# Minibinder design against dephospho-CoA kinase

Target, dephospho-CoA kinase: MMTLGITGRSGCGKSTVTAVFAARGIPLADADRLSREILLPGSPLLSRLAERFGADIIKEDGTLDRRLLADRAFATPEGKAALDALTHPEIVRRIRAAKQAAQQAGAKLFVLDGAVIIGTAAEAECDKLCVVTAPFEVSVERIAARDGISPEMAARRLNAQTPEAVLTARADYILPNTSTREALAKAANELCDALIGEGGRD

Starting binder: MDNEEIIERILDRFDEAVEENPDDFEVYANFGFDLYLLLGDDKELFFEVFDRAAERRPSLRDQPGFEAFFDAFRDR

Nothing here is measured: all structures and effects on binding are computed predictions.

1. The starting binder receives p.Leu45His, p.Phe70Leu and p.Ala72Gln. Its Leu45 rests against target Arg67 and its Ala72 against target Ala115, while its Phe70 has no steady partner. Predicted binding is far weaker. The binder shifts, His45 loses the contact and Gln72 meets target Asp32. Polar replacements may suit these sites poorly, though no edit is isolated.

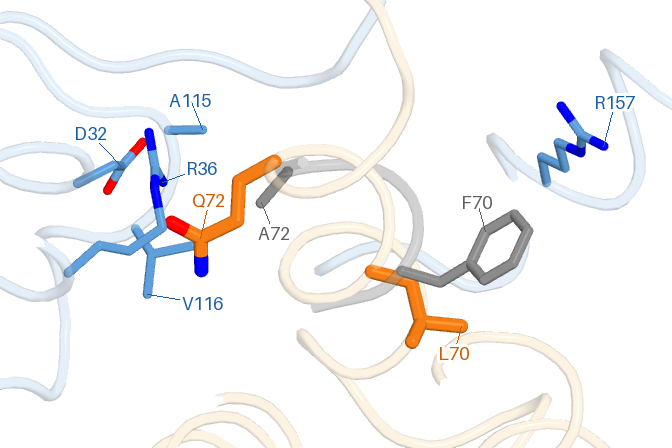
Edits p.Ala72Gln and p.Phe70Leu near target Asp32 and Ala115, with old side chains gray, new ones orange and target residues blue. These views use one predicted model apiece and draw its polar contacts as dashes; the text counts only contacts that most of the models share.

2. This trial combines p.Leu37Ala, p.Phe66Met and p.Arg74Tyr. Binder Leu37, in helix 2, lies against target Ser35 and Ile91; binder Arg74 pairs with target Asp147; binder Phe66 makes no lasting contact. The modelled interface deteriorates sharply. The binder cannot be placed reliably, perhaps because alanine leaves leucine's space unfilled and tyrosine cannot form the salt bridge.

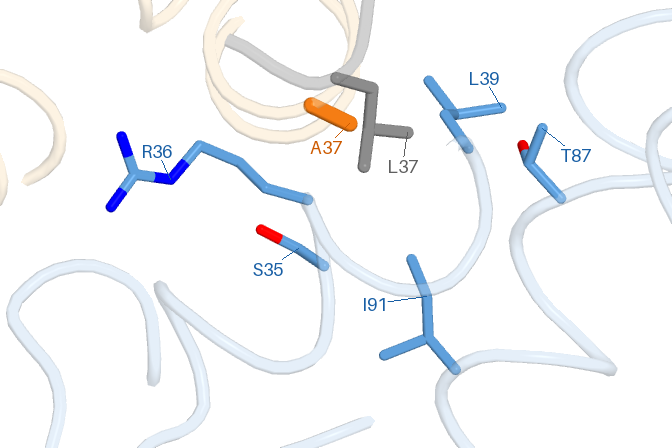
Edit p.Leu37Ala with target Ser35, Thr87 and Ile91.

3. Next come p.Arg13Lys, p.Leu35Gly and p.Leu37Val. Binder Arg13 hydrogen-bonds to the target backbone at Phe74 and Ala75, while the two leucines respectively graze target Phe74 and contact target Ser35 and Ile91. The variant ranks far lower. No dependable pose emerges; valine's shorter reach, glycine's loosening of the helix or the missing arginine could each contribute.

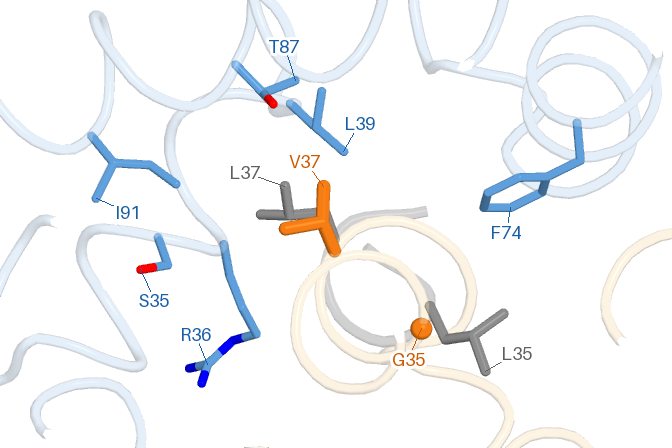
Edits p.Leu37Val and p.Leu35Gly with target Ser35, Phe74 and Ile91.

4. The edits are p.Met1Leu, p.Arg9Asn and p.Ala72Leu. Binder Met1 touches target Leu68 and Asp71, binder Arg9 forms a salt bridge with that aspartate, and binder Ala72 meets target Ala115. The predicted effect is negative. The binder docks differently, with its Asn9 unpartnered and its Leu1 backbone bonded to target Lys14. Losing the charge pair may release helix 1.

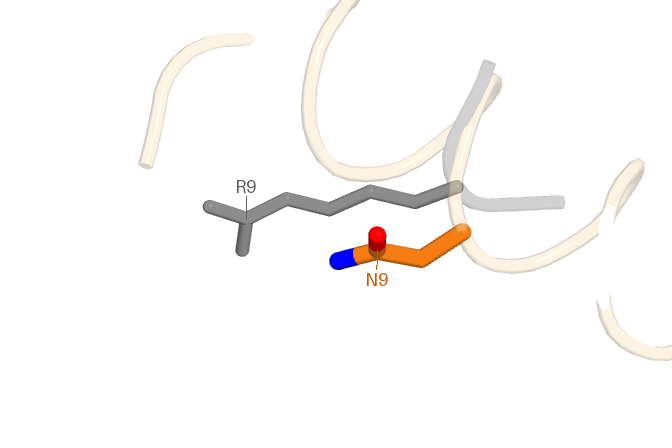
Edit p.Arg9Asn, with the old binder laid onto the new pose.

5. This trial makes p.Asn3Asp, p.Arg9Lys and p.Phe70Tyr. Binder Asn3 hydrogen-bonds to target Arg67, binder Arg9 engages target Asp71, Phe74 and Ala75, and binder Phe70 has no stable contact. The modelled interface improves, and this becomes the current lead. Asp3 now forms a salt bridge with target Arg67, plausibly the source of the gain. Binder Lys9 gives up a hydrogen bond but keeps the packing and salt bridge, while Tyr70 remains unengaged.

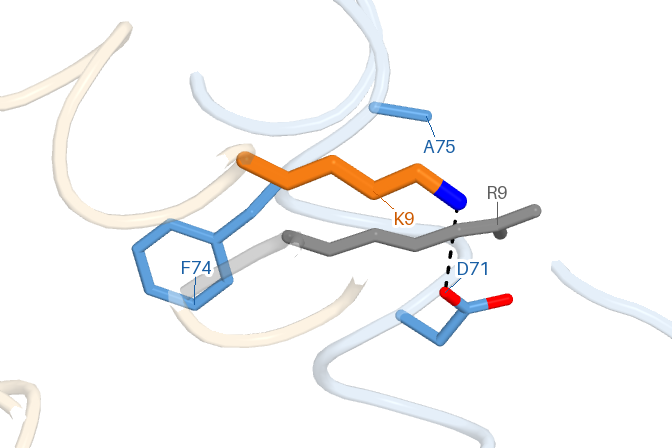
Edit p.Arg9Lys with target Asp71, Phe74 and Ala75.

6. The current lead receives p.Phe33Leu, p.Asp34Ser and p.Asp71Gln. Its Phe33 contacts target Ser35, Ile91 and Thr120; its Asp34 pairs with target Lys80 but sits near target Asp84; its Asp71 skims target Ser10. Predicted binding is stronger, and all three edits carry forward. Leu33 retains target Ile91 and Thr120, Ser34 hydrogen-bonds to both Lys80 and Asp84, and Gln71 bonds backbone to backbone with Ser10. Relieving repulsion between two acids probably helps, though the edits cannot be separated.

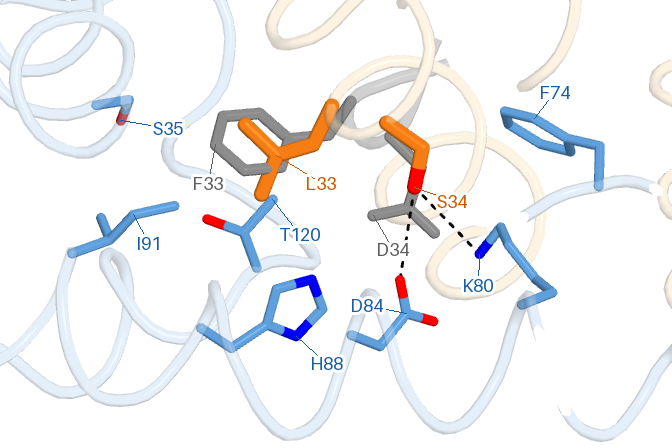
Edits p.Phe33Leu and p.Asp34Ser with target Lys80, Asp84, Ile91 and Thr120.

7. Here the edits are p.Lys9Phe, p.Leu38Glu and p.Tyr70Trp. Binder Lys9 pairs with target Asp71, binder Leu38 nestles against target Leu69, Ala70 and Phe74, and binder Tyr70 lacks a steady partner. The predicted effect is strongly negative. The binder's placement becomes uncertain, possibly because a charge enters a nonpolar patch just as a salt bridge disappears.

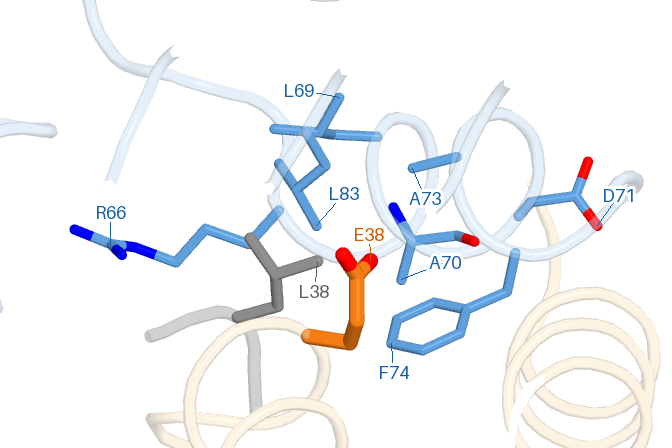
Edit p.Leu38Glu, laid onto the earlier pose, with target Leu69, Ala70 and Phe74.

8. This trial joins p.Met1Val, p.Ile6Leu and p.Asn30Gly. Binder Met1 and Ile6 both lie against target Arg67 and Asp71, and binder Asn30 brushes target His88. The combination is predicted to weaken binding. Val1 now meets target Arg67 through a backbone hydrogen bond, and Leu6 trades that arginine for target Ala70. Looser packing there, or a more flexible helix 2, may be responsible.

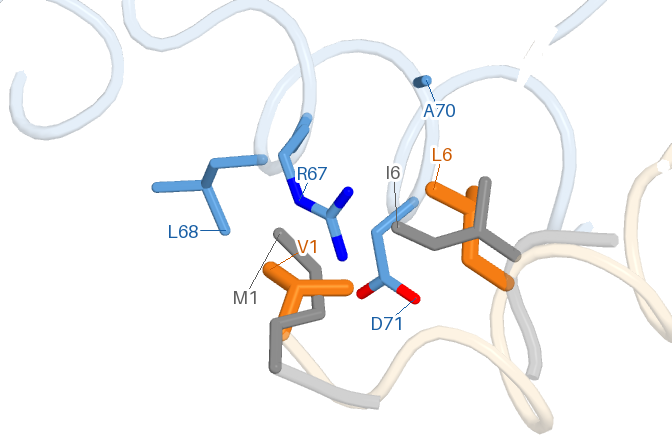
Edits p.Met1Val and p.Ile6Leu with target Arg67, Leu68, Ala70 and Asp71.

9. Helix 2 takes p.Ala29Leu, p.Asn30Leu and p.Leu38Phe. Its Ala29 touches target Gly119, its Asn30 grazes target His88, and its Leu38 occupies the patch around target Phe74. The design ranks far below the current lead. The pose shifts: Leu29 leaves Gly119, Leu30 meets target Asp84, and Phe38 additionally reaches target Leu83. The added bulk may displace the helix despite making new contacts.

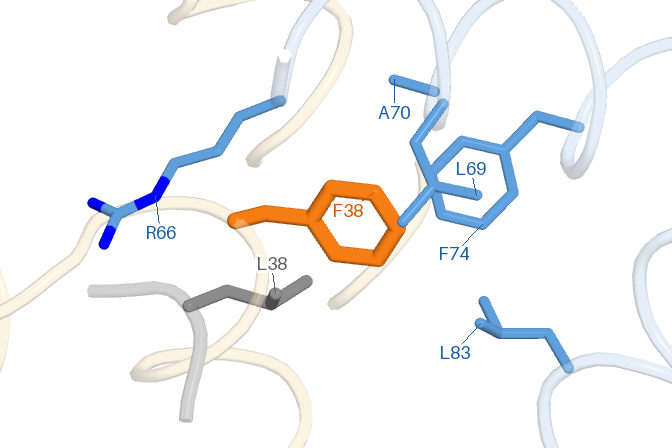
Edit p.Leu38Phe with target Leu69, Phe74 and Leu83, the old binder laid onto the new pose.

10. Next are p.Leu38Ala, p.Glu67Tyr and p.Asp75Glu. Binder Leu38 fills the same patch, binder Glu67 has no consistent contact, and binder Asp75 hydrogen-bonds to target Ser10. The modelled interface deteriorates. In a shifted pose, Tyr67 reaches target Ala160 and Gln161 and Glu75 pairs with target Arg146, but Ala38 makes only a backbone hydrogen bond. The gains apparently fail to replace leucine's packing.

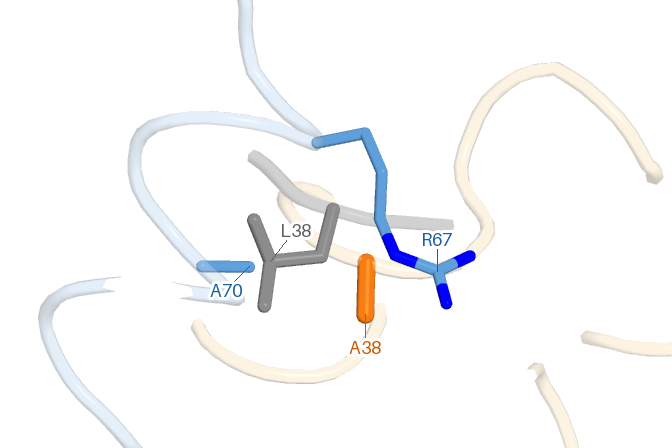
Edit p.Leu38Ala with target Arg67 and Ala70, the old binder laid onto the new pose.

11. The trial applies p.Arg13Tyr, p.Glu26Leu and p.Phe47Trp. Binder Arg13 bonds to the backbone of target Phe74 and Ala75, binder Glu26 pairs with target Arg170, and binder Phe47 has no lasting partner. Predicted binding is weaker. Tyr13 still touches target Phe74 and Lys80 and Trp47 stays unengaged, but the hydrogen bonds and salt bridge vanish, which likely explains the decline.

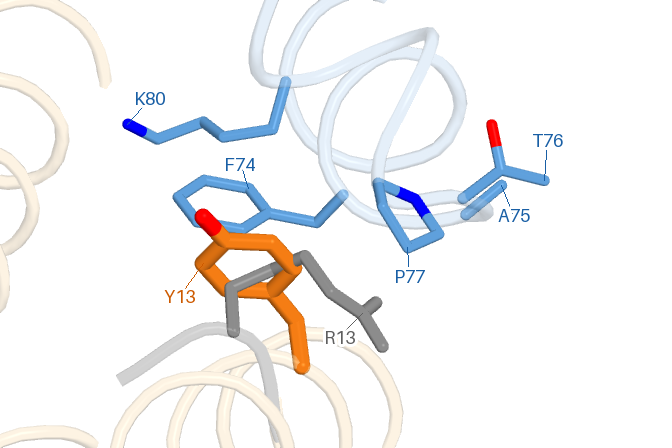
Edit p.Arg13Tyr with target Phe74, Ala75 and Lys80.

12. The edits p.Arg13Lys and p.Glu26Ala revisit those two polar contacts, alongside p.Tyr36Phe, where the tyrosine rests on target Asp32 and Arg36. The variant ranks lower. Phe36 preserves that packing, but Ala26 forms no salt bridge and Lys13 makes no bonds to the target backbone. Position 13 may need arginine's branched hydrogen-bonding group as well as its charge.

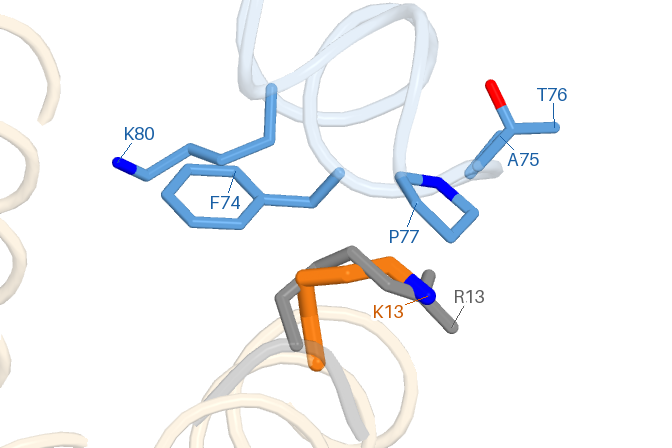
Edit p.Arg13Lys with target Phe74, Ala75, Thr76 and Pro77.

13. This trial introduces p.Lys9Asn, p.Lys43Arg and p.Leu45Trp. Binder Lys9 pairs with target Asp71; in binder helix 3, Lys43 has no steady contact and Leu45 skims target Arg67. Together the edits are predicted to weaken binding. Trp45 settles against Arg67, and Asn9 keeps target Phe74 and Ala75 but loses the salt bridge, again suggesting that a positive charge matters here.

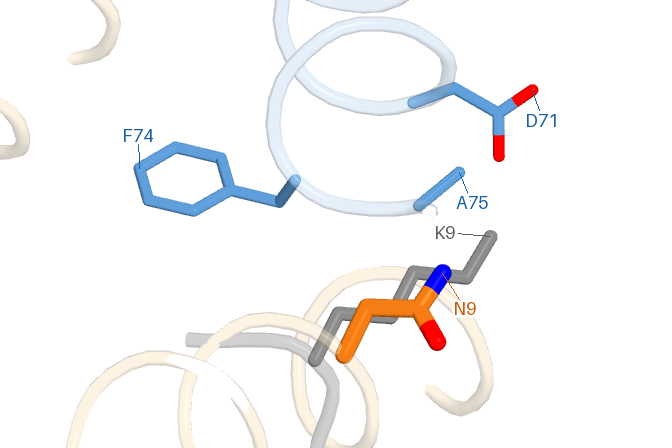
Edit p.Lys9Asn with target Asp71, Phe74 and Ala75.

14. The current lead takes p.Glu26Phe, p.Leu33Ile and p.Pro64Phe. Its Glu26 pairs with target Arg170, its Leu33 touches target Ile91 and Thr120, and its Pro64 meets target Val166. The predicted effect is negative. Phe64 reaches target Ile118, Thr162 and Leu167, but Ile33 loses Ile91, and the salt bridges from binder positions 26 and 41 disappear. These losses probably outweigh the aromatic packing.

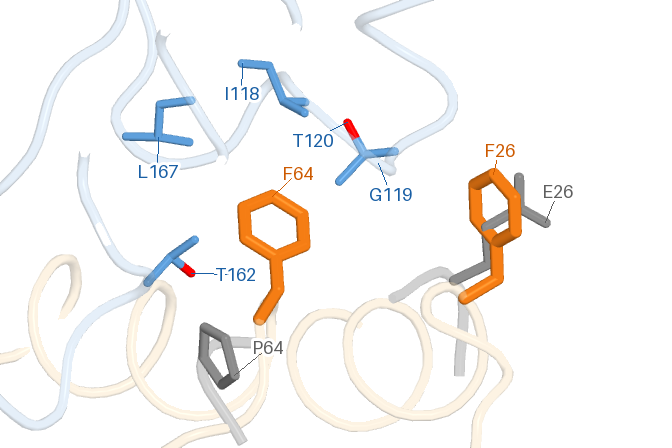
Edits p.Pro64Phe and p.Glu26Phe with target Ile118, Gly119 and Leu167, the old binder laid onto the new pose.

15. The edits are p.Met1Lys, p.Leu33Phe and p.Asp75Tyr. Binder Met1 covers target Arg67, Leu68 and Asp71, binder Leu33 contacts target Ile91 and Thr120, and binder Asp75 bonds to target Ser10. The modelled interface deteriorates. Lys1 only grazes Arg67, Tyr75 moves to target Arg157, and Phe33 exchanges Thr120 for target Ser35. Binder Leu37 also loses Ile91, hinting that the larger ring disturbs neighbouring packing.

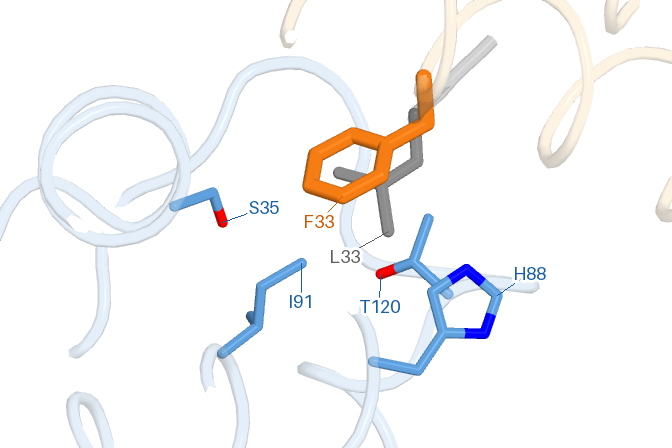
Edit p.Leu33Phe with target Ser35, His88, Ile91 and Thr120.

The best design comes from trial 6 and ranks far higher than the start, with a confidently predicted interface. It carries p.Asn3Asp, p.Arg9Lys, p.Phe33Leu, p.Asp34Ser, p.Phe70Tyr and p.Asp71Gln.

Final binder: MDDEEIIEKILDRFDEAVEENPDDFEVYANFGLSLYLLLGDDKELFFEVFDRAAERRPSLRDQPGFEAFYQAFRDR

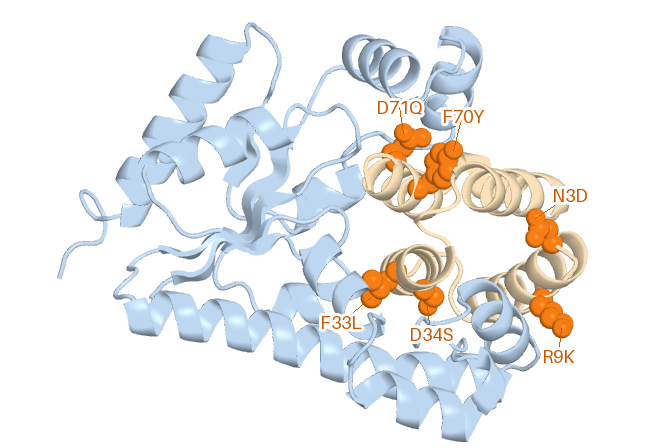
The final complex, with the target pale blue, the binder pale orange and side chains that differ from the start as orange spheres.

The predictions favor a binder whose helix 1 supplies complementary charges and hydrogen bonds: an acid at position 3 for target Arg67, a base at 9 for target Asp71, and arginine at 13 for the backbone of target Phe74 and Ala75. On helix 2, they favor leucines at 33 and 37 against target Ile91 and at 38 against target Leu69, Ala70 and Phe74. These are accompanied by glutamate at 26 for target Arg170 and a small, neutral hydrogen-bonding residue at 34 between target Lys80 and Asp84.

The predictions disfavor shortening binder Leu37, making Leu38 smaller, larger or charged, replacing Met1, putting glycine in helix 2, and trading salt bridges for hydrophobic bulk. Because every trial changes several residues together, each of these preferences remains an inference.